A methionine lies midway along a helix of the target, a GST N-terminal domain-containing protein from Dacrymycetaceae, with binder side chains resting against it. The binder, a 73-residue minibinder, meets this surface with its first two helices and the loop between them, while its third helix touches another patch. All structures and effects described here come from computer prediction, not measurement, and real binding may differ.

Target sequence: MESNITPGQLHLYHIPESPFAIKLLFAIKELGLGDALTVHAIPDPPPADLVEEHGLYPLSAFVPSLVTPSGTIFDSSVILQCLDTLPRPEGAAMGKLFPDAAQDSGLRWAALTYEALCKAVMGTVMMVHQQGQRGAPEKALAPQEERVKRGVARLAQQELPDTGRKVLDVKGIALGSMLGYMEQCEWCTGWREWKGGDILGSWFEQIKHRLP

Starting binder: MLTPEEKEERLKEIKKFAKSLYDAHKYLPDVPAQLLEIGSQMIKHAYDLPYEEARKVMRETIEKYDAERAKNL

Predicted complex (target, then binder):
């Protein structure tokens, strides 16, 4: 067997303004892994020597990225799966982010699909926010704003993540990070008024104190 | 109907907008497919272009500036 990933050998590189950094920091907090890895906030663009040394480039930017003895892991969804395999420190709350595929593969697929929708919504929110800040005309932004609203409605129609868990599962991490980021984006601060927004808003109130 | 000079100036503006999209999103591996698709839609609606024309500009922008970044490593 190749080497196992162990604490202290892990380096997370991220751009702090990215919502995908928020998702990973949330998971690290929930799992009690603050001392298990070194978190590096880096500029955009990453320094060339860092990119070359760790393979953060060649096809596209790979931040957030987790550098391990076995290689560099990306994107944020794969990094979450890696974090979930790490041993928990003594005294940390017990819990897994992901359903065990051997016990219930359908539940695992559902959780991954839910996370993927949150990721797509969150990425679209970010693109609208950044282009709005750069002066893009509303007619360019509005179709993507409507896409985000449809994503919110669809997420609200599905079973919401369990807020009572000592460790939120991946659905809770993803949804909480998405909504937490949307709270920071001026164009969508009214999201609770959207279709399904009241449902997600009530859920968010139960967990927002857990965000990093 | 736009003159050839007006078409050239408009294309320069479209390419500038595409570069802005590229600069904002190029380092986010979670959303690389979204850069092309959402960027294409934003160009389409900003400049009232057929989708395939907008997509061509966005794709060429990504390819151009990815190649330029590769030269600087």
């Amino acid at each position: 067997m190749e080497s196992n990933i162990t604490p202290g050998q892990l380096h997370l590189y991220h751009i702090p303004e990215s919502p995908f950094a928020i998702k990973l920091l949330f998971a690290i907090k929930e799992l009690g892994l603050g001392d298990a890895l070194t978190v590096h906030a880096i500029p955009d663009p990453p320094p060339a020597d860092l990119v070359e040394e760790h393979g953060l480039y060649p096809l596209s930017a790979f931040v957030p990225s987790l550098v391990t003895p076995s290689g560099t892991i990306f994107d944020s969804s794969v990094i979450l799966q890696c974090l979930d395999t790490l041993p928990r420190p003594e005294g940390a709350a017990m819990g897994k982010l992901f359903p065990d595929a051997a016990q219930d593969s359908g539940l695992r697929w559902a959780a991954l699909t839910y996370e993927a929708l949150c990721k797509a919504v969150m990425g679209t929110v970010m693109m609208v926010h950044q282009q709005g800040q750069r002066g893009a005309p509303e007619k360019a932004l509005a179709p993507q704003e409507e896409r985000v609203k449809r994503g919110v409605a669809r997420l609200a129609q599905q079973e919401l993540p369990d807020t009572g868990r000592k460790v939120l599962d991946v659905k809770g991490i993803a949804l909480g990070s998405m909504l937490g980021y949307m709270e920071q984006c001026e164009w969508c601060t009214g999201w609770r008024e959207w279709k399904g927004g009241d449902i997600l808003g009530s859920w968010f109130e139960q967990i927002k104190h857990r965000l990093p | 109907m736009l003159t050839p000079e007006e078409k050239e100036e408009r294309l320069k503006e479209i390419k500038k907008f595409a570069k802005s999209l590229y600069d904002a999103h190029k380092y986010l591996p979670d959303v690389p497919a979204q850069l092309l698709e959402i960027g294409s839609q934003m160009i389409k609606h900003a400049y009232d272009l057929p989708y395939e024309e907008a997509r061509k500009v966005m794709r060429e922008t990504i390819e151009k500036y990815d190649a330029e970044r590769a030269k600087n490593l």

Each step changes the best design so far and is compared with it.

What happens on changing binder Ile38 to Ala, where the second helix rests on target Thr124, Met127 and Gln144? Predicted affinity falls. Alanine reaches only Met127, probably leaving a gap where the larger side chain sat, so Ile38 stays.

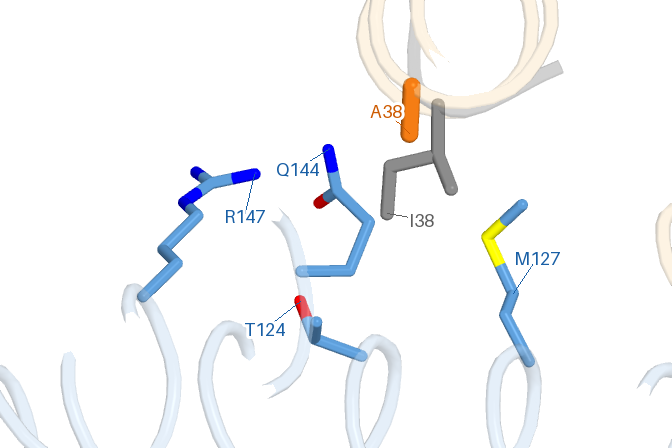
Ile38 to Ala near target Thr124, Met127 and Gln144, with the old side chain gray, the new one orange and target residues blue. The close-ups each come from a single predicted structure, whose polar contacts are dashed; a bond that most other predictions lack is treated as absent in the text.

How about Pro29 to Ala, at a binder loop position lying against target Ala61, Phe62 and Val63? This is predicted to strengthen binding and is carried forward. Ala29 touches target Phe74 and Asp75, and both it and binder Tyr27 gain backbone hydrogen bonds with target Val63. Unlike proline, alanine has a backbone NH to donate, which may help the two loops pair.

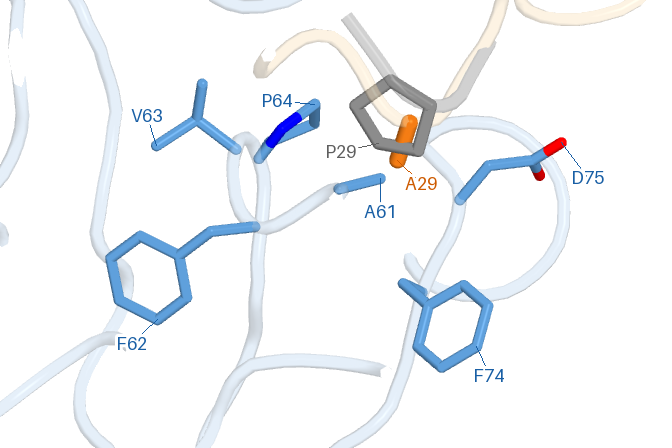
Pro29 to Ala beside target Phe62, Val63, Phe74 and Asp75.

What does Ile38 to Leu do to the binder's fit against target Thr124, Met127 and Gln144? Predicted affinity falls sharply, and isoleucine is retained. Leucine misses Thr124, and binder Tyr27 loses its backbone bond to target Val63. The side chains are the same size, so the position of the branch seems to matter.

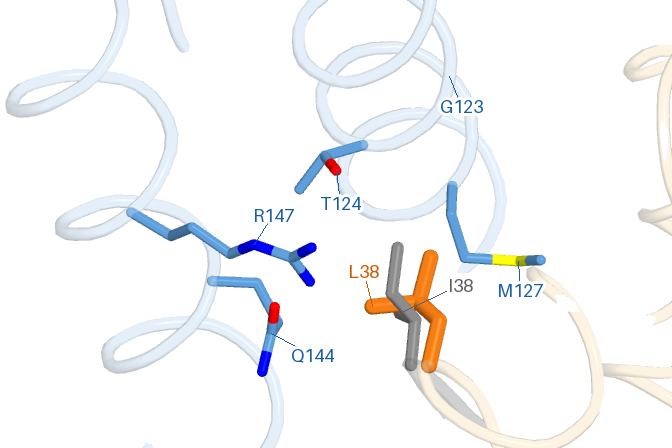
Ile38 to Leu with target Thr124, Met127 and Gln144.

What if the binder's first helix takes Phe17 to His and Leu21 to Lys, replacing residues that touch target Ala136 and Gln131, respectively? The pair is predicted to weaken binding greatly and is dropped. The binder cannot be placed reliably, so its new contacts are unknown. Losing hydrophobic surface is a plausible cause, though neither substitution can be singled out.

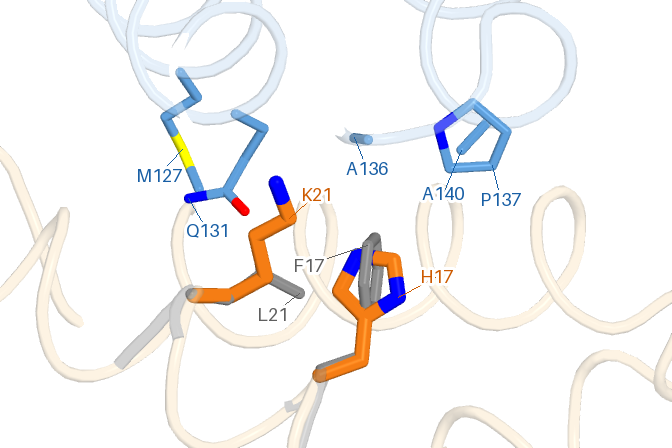
Phe17 to His and Leu21 to Lys, laid onto the earlier pose near target Gln131 and Ala136.

Binder Asp30 sits against target Phe20 and the like-charged Asp75, hydrogen bonds to Ser76 and forms a salt bridge with Lys119. What follows from Asp30 to Phe? A large fall in predicted affinity rules it out. The binder shifts, and the ring lies on target Gly123 and Met127, which apparently cannot make up for the lost polar bonds.

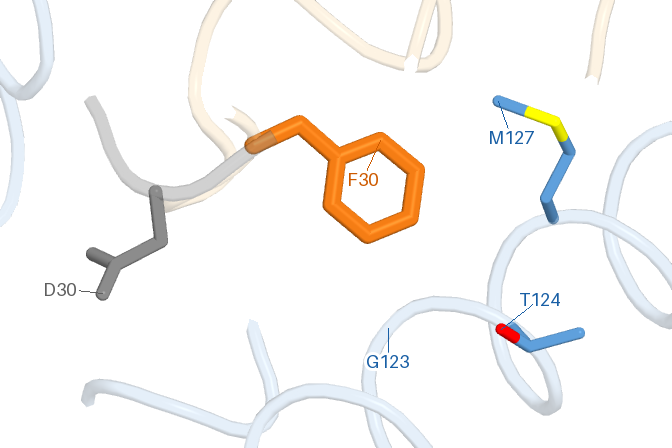
Asp30 to Phe near target Gly123 and Met127, with the old binder laid onto the new pose.

How does Asp30 to Trp fare at that same binder position, beside target Ser76 and Lys119? It is predicted to weaken binding severely, and aspartate stays. No dependable arrangement of the complex emerges. Tryptophan is probably too bulky here, and it has no charge to offer the lysine.

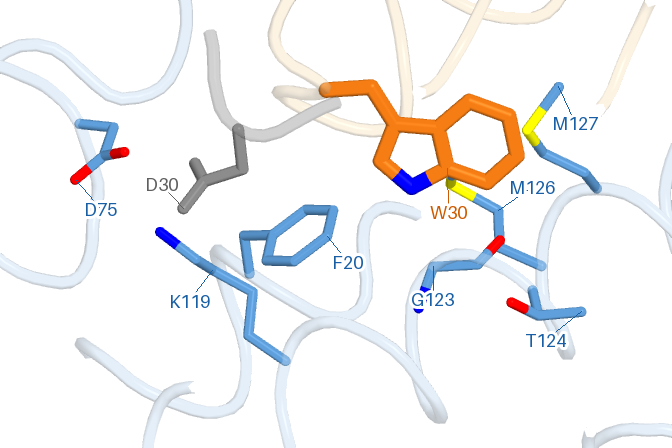
Asp30 to Trp, laid onto the earlier pose among target Phe20, Asp75 and Lys119.

Binder Ala24, in the first helix, touches target Arg134. What comes of Ala24 to Leu? Predicted affinity falls, so alanine remains. Leucine meets target Gln130 instead, while binder His25 and Val31 lose contact with target Met126. The extra bulk may nudge neighboring residues out of place.

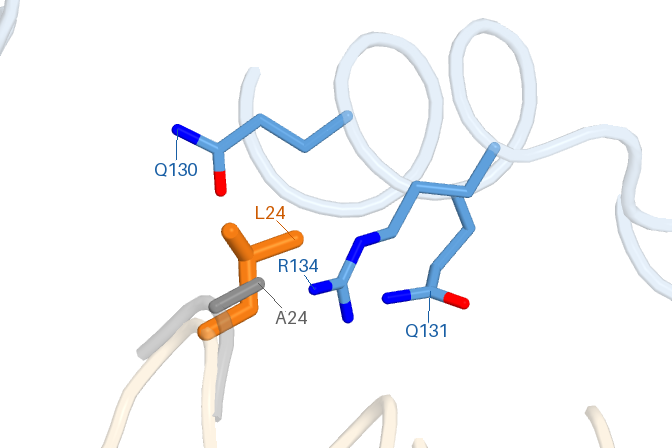
Ala24 to Leu beside target Gln130, Gln131 and Arg134.

Binder Ala29 pairs with the backbone of target Val63, and binder Gln34 hydrogen bonds to target Ala120 and Thr124. What about Ala29 to Ser together with Gln34 to Asp? The combination is predicted to weaken binding greatly and is discarded. Serine adds hydrogen bonds to the backbone of target Val63 and Pro64, but Asp34 only grazes the target. A poorly partnered charge at the interface could be costly, although this step cannot separate the two effects.

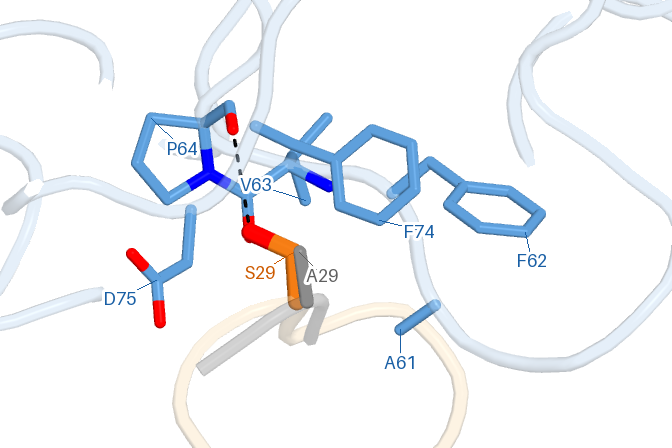
Ala29 to Ser with target Phe62, Val63, Pro64 and Asp75.

Does Asp66 to Glu matter, where the binder's third helix just brushes target Pro58 and Leu59? Predicted affinity is essentially unchanged, and the substitution is not adopted. Glutamate keeps the charge and finds no lasting partner on the target, which may be why so little happens.

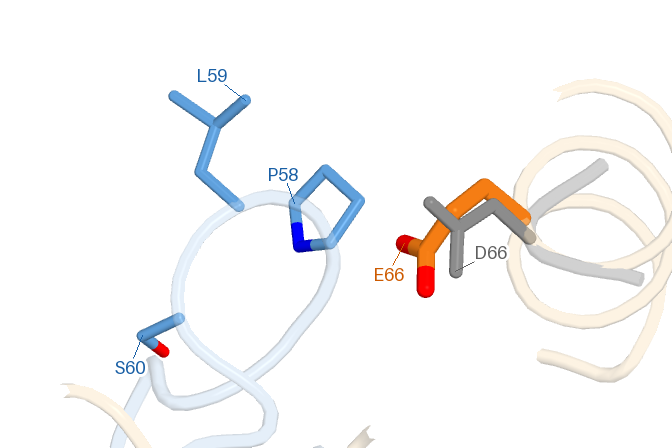
Asp66 to Glu near target Pro58, Leu59 and Ser60.

What is the effect of Phe17 to Ile alone, replacing the binder ring that rests on target Ala136? Predicted affinity falls, and phenylalanine is kept. Isoleucine makes no consistent contact with the target, suggesting that this position needs reach as well as hydrophobic character.

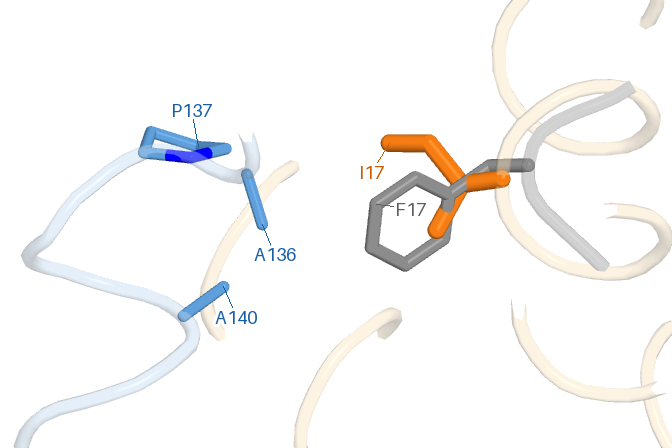
Phe17 to Ile beside target Ala136, Pro137 and Ala140.

Binder Asp30 bonds with target Ser76 and Lys119, while binder Leu35 hardly reaches target Met127. How do Asp30 to Lys and Leu35 to Asp work together? Predicted affinity falls steeply, and neither is kept. There is no trustworthy model of the new contacts. A lysine facing Lys119 could be repelled, but the new aspartate may share the blame.

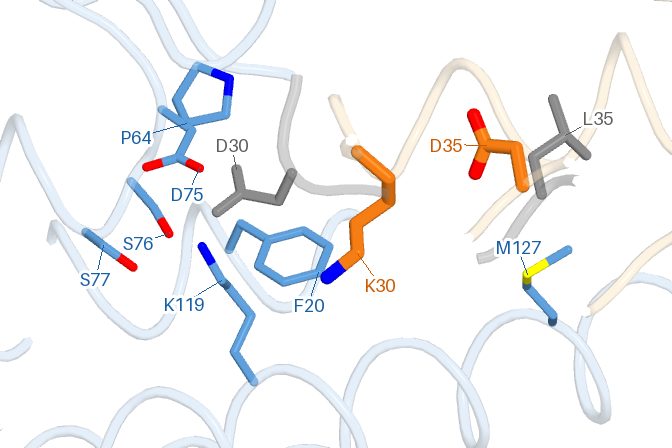
Asp30 to Lys and Leu35 to Asp, laid onto the earlier pose near target Ser76, Lys119 and Met127.

What about Asp66 to Asn, at the binder position that skims target Pro58 and Leu59? Predicted affinity rises, making this the best design so far. Asparagine has no stable target contact, though binder Tyr27 gains one with target Asp44. Removing a negative charge may help, but the local contacts do not explain the result.

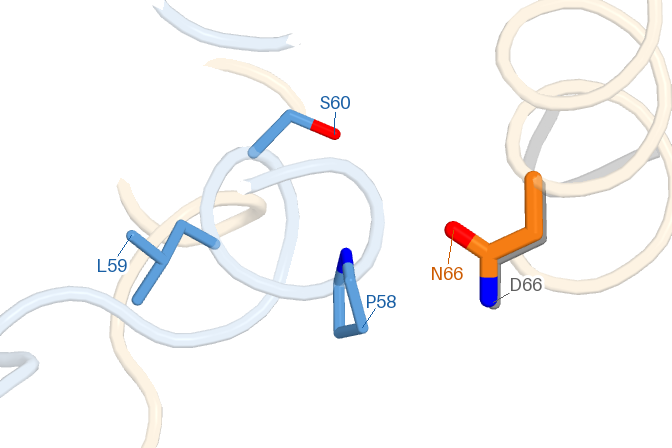
Asp66 to Asn near target Pro58, Leu59 and Ser60.

Binder Val31 begins the second helix, against target Phe20 and Met126. What does Val31 to Leu bring? It is predicted to weaken binding and is set aside. Leucine keeps Phe20 but trades Met126 for target Gly123, which binder Gln34 no longer touches. Its forked end may fit this spot awkwardly.

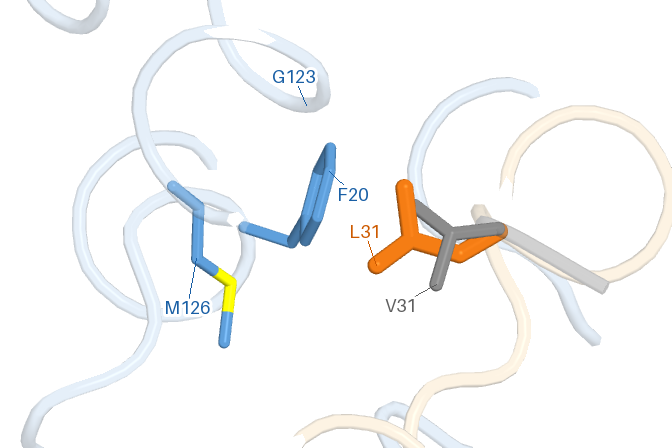
Val31 to Leu among target Phe20, Gly123 and Met126.

With Asn66 now in the binder, how does Ile38 to Leu fare against target Thr124, Met127 and Gln144? Again predicted affinity falls sharply, and Ile38 stays. This time leucine keeps those partners, but binder Val31 loses target Met126 and binder Met42 loses target Ala140. Its shape may disturb the surrounding packing, though the contacts hardly account for so large a drop.

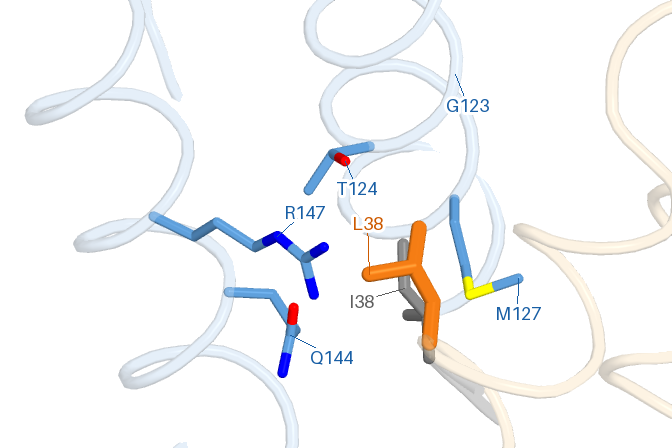
Ile38 to Leu beside target Thr124, Met127 and Gln144.

Binder Val31 touches target Phe20 and Met126, while binder Gln34 lies on target Gly123 and hydrogen bonds to Ala120 and Thr124. What happens with Val31 to Met plus Gln34 to Met? Together they are predicted to strengthen binding, and both are carried forward. Met31 keeps valine's partners and adds target Gly123 and Met127, while Met34 gives up the hydrogen bonds and rests on Ala120 and Gly123. Flexible, nonpolar chains may mold well to this stretch of helix, but neither can be credited alone.

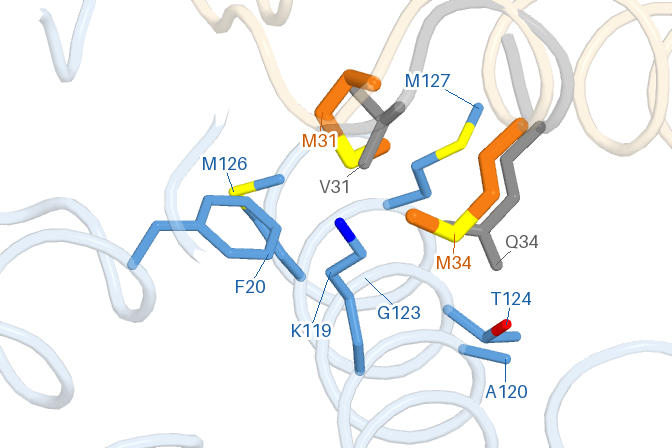
Val31 to Met and Gln34 to Met with target Phe20, Ala120, Gly123, Met126 and Met127.

Binder His25 lies against target Met126 and Met127. How does His25 to Ile turn out? Predicted affinity falls, so histidine remains. Isoleucine makes only glancing contact with the methionines, and binder Ala24 loses target Arg134. A flat ring seems to cover this surface better than a short, branched chain.

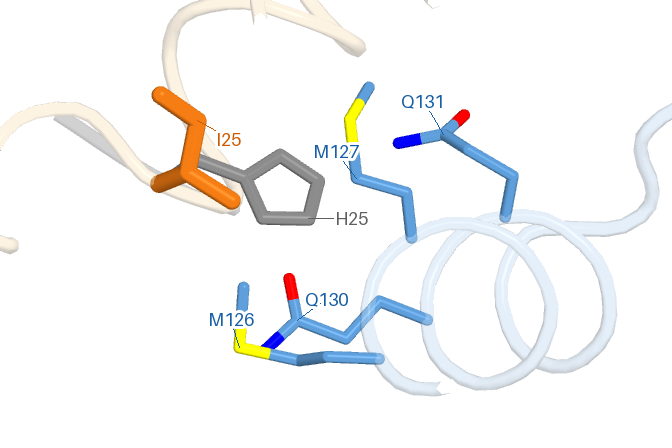
His25 to Ile near target Met126, Met127 and Gln130.

What comes of Leu28 to Tyr, where the binder loop touches target Met126? Predicted affinity holds about level, and leucine is retained. Tyrosine keeps Met126 and also reaches target Ile15 and Ser18. The added contacts bring no clear benefit, perhaps because accommodating a larger, more polar group has its own cost.

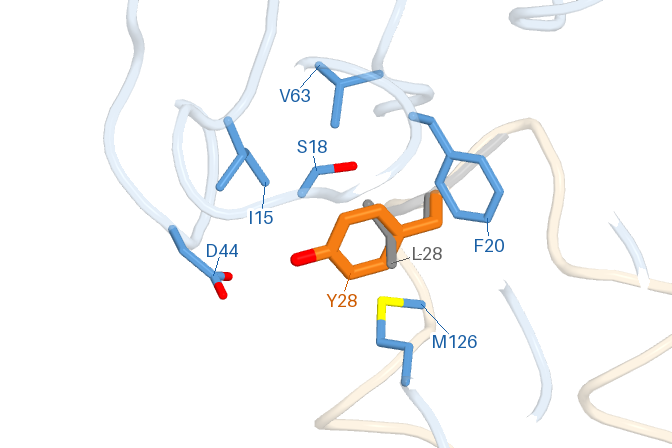
Leu28 to Tyr among target Ile15, Ser18 and Met126.

The best design overall combines Pro29 to Ala, Val31 to Met, Gln34 to Met and Asp66 to Asn. Its predicted affinity is far above that of the starting binder, and its interface is modeled with confidence.

Final binder: MLTPEEKEERLKEIKKFAKSLYDAHKYLADMPAMLLEIGSQMIKHAYDLPYEEARKVMRETIEKYNAERAKNL

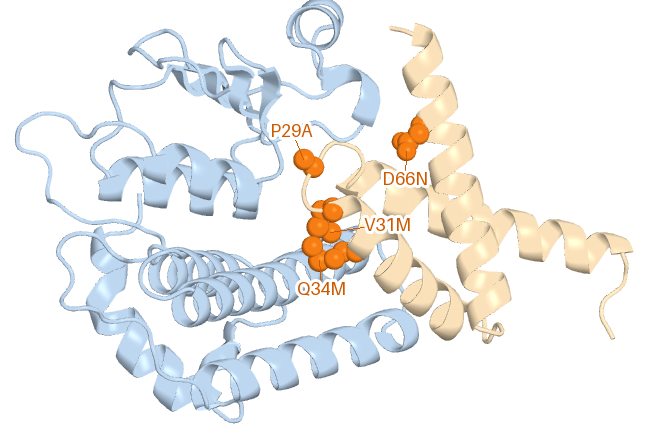
The whole final complex, with the target pale blue, the binder pale orange and side chains that differ from the start as orange spheres.

Against this target, the predictions favor a binder loop with precise polar contacts. Alanine at position 29 lets the backbone pair with target Val63, and aspartate at 30 engages target Ser76 and Lys119. Binder position 28 accepts either leucine or tyrosine. On the binder's second helix they favor nonpolar side chains of the right shape: methionines at 31 and 34, taken together, around target Gly123, and isoleucine at 38 against Thr124, Met127 and Gln144. The first helix does best with Phe17, a small Ala24 and the ring of His25, and the third with neutral Asn66, for unclear reasons. Binder Tyr27 and Met42 also make broad contacts, although neither is varied here.

The predictions argue against aromatic residues at binder position 30, leucine at 24, 31 or 38, alanine at 38 and isoleucine at 17 or 25. New charges at 21, 30, 34 and 35 also look risky, though each appears only alongside another substitution.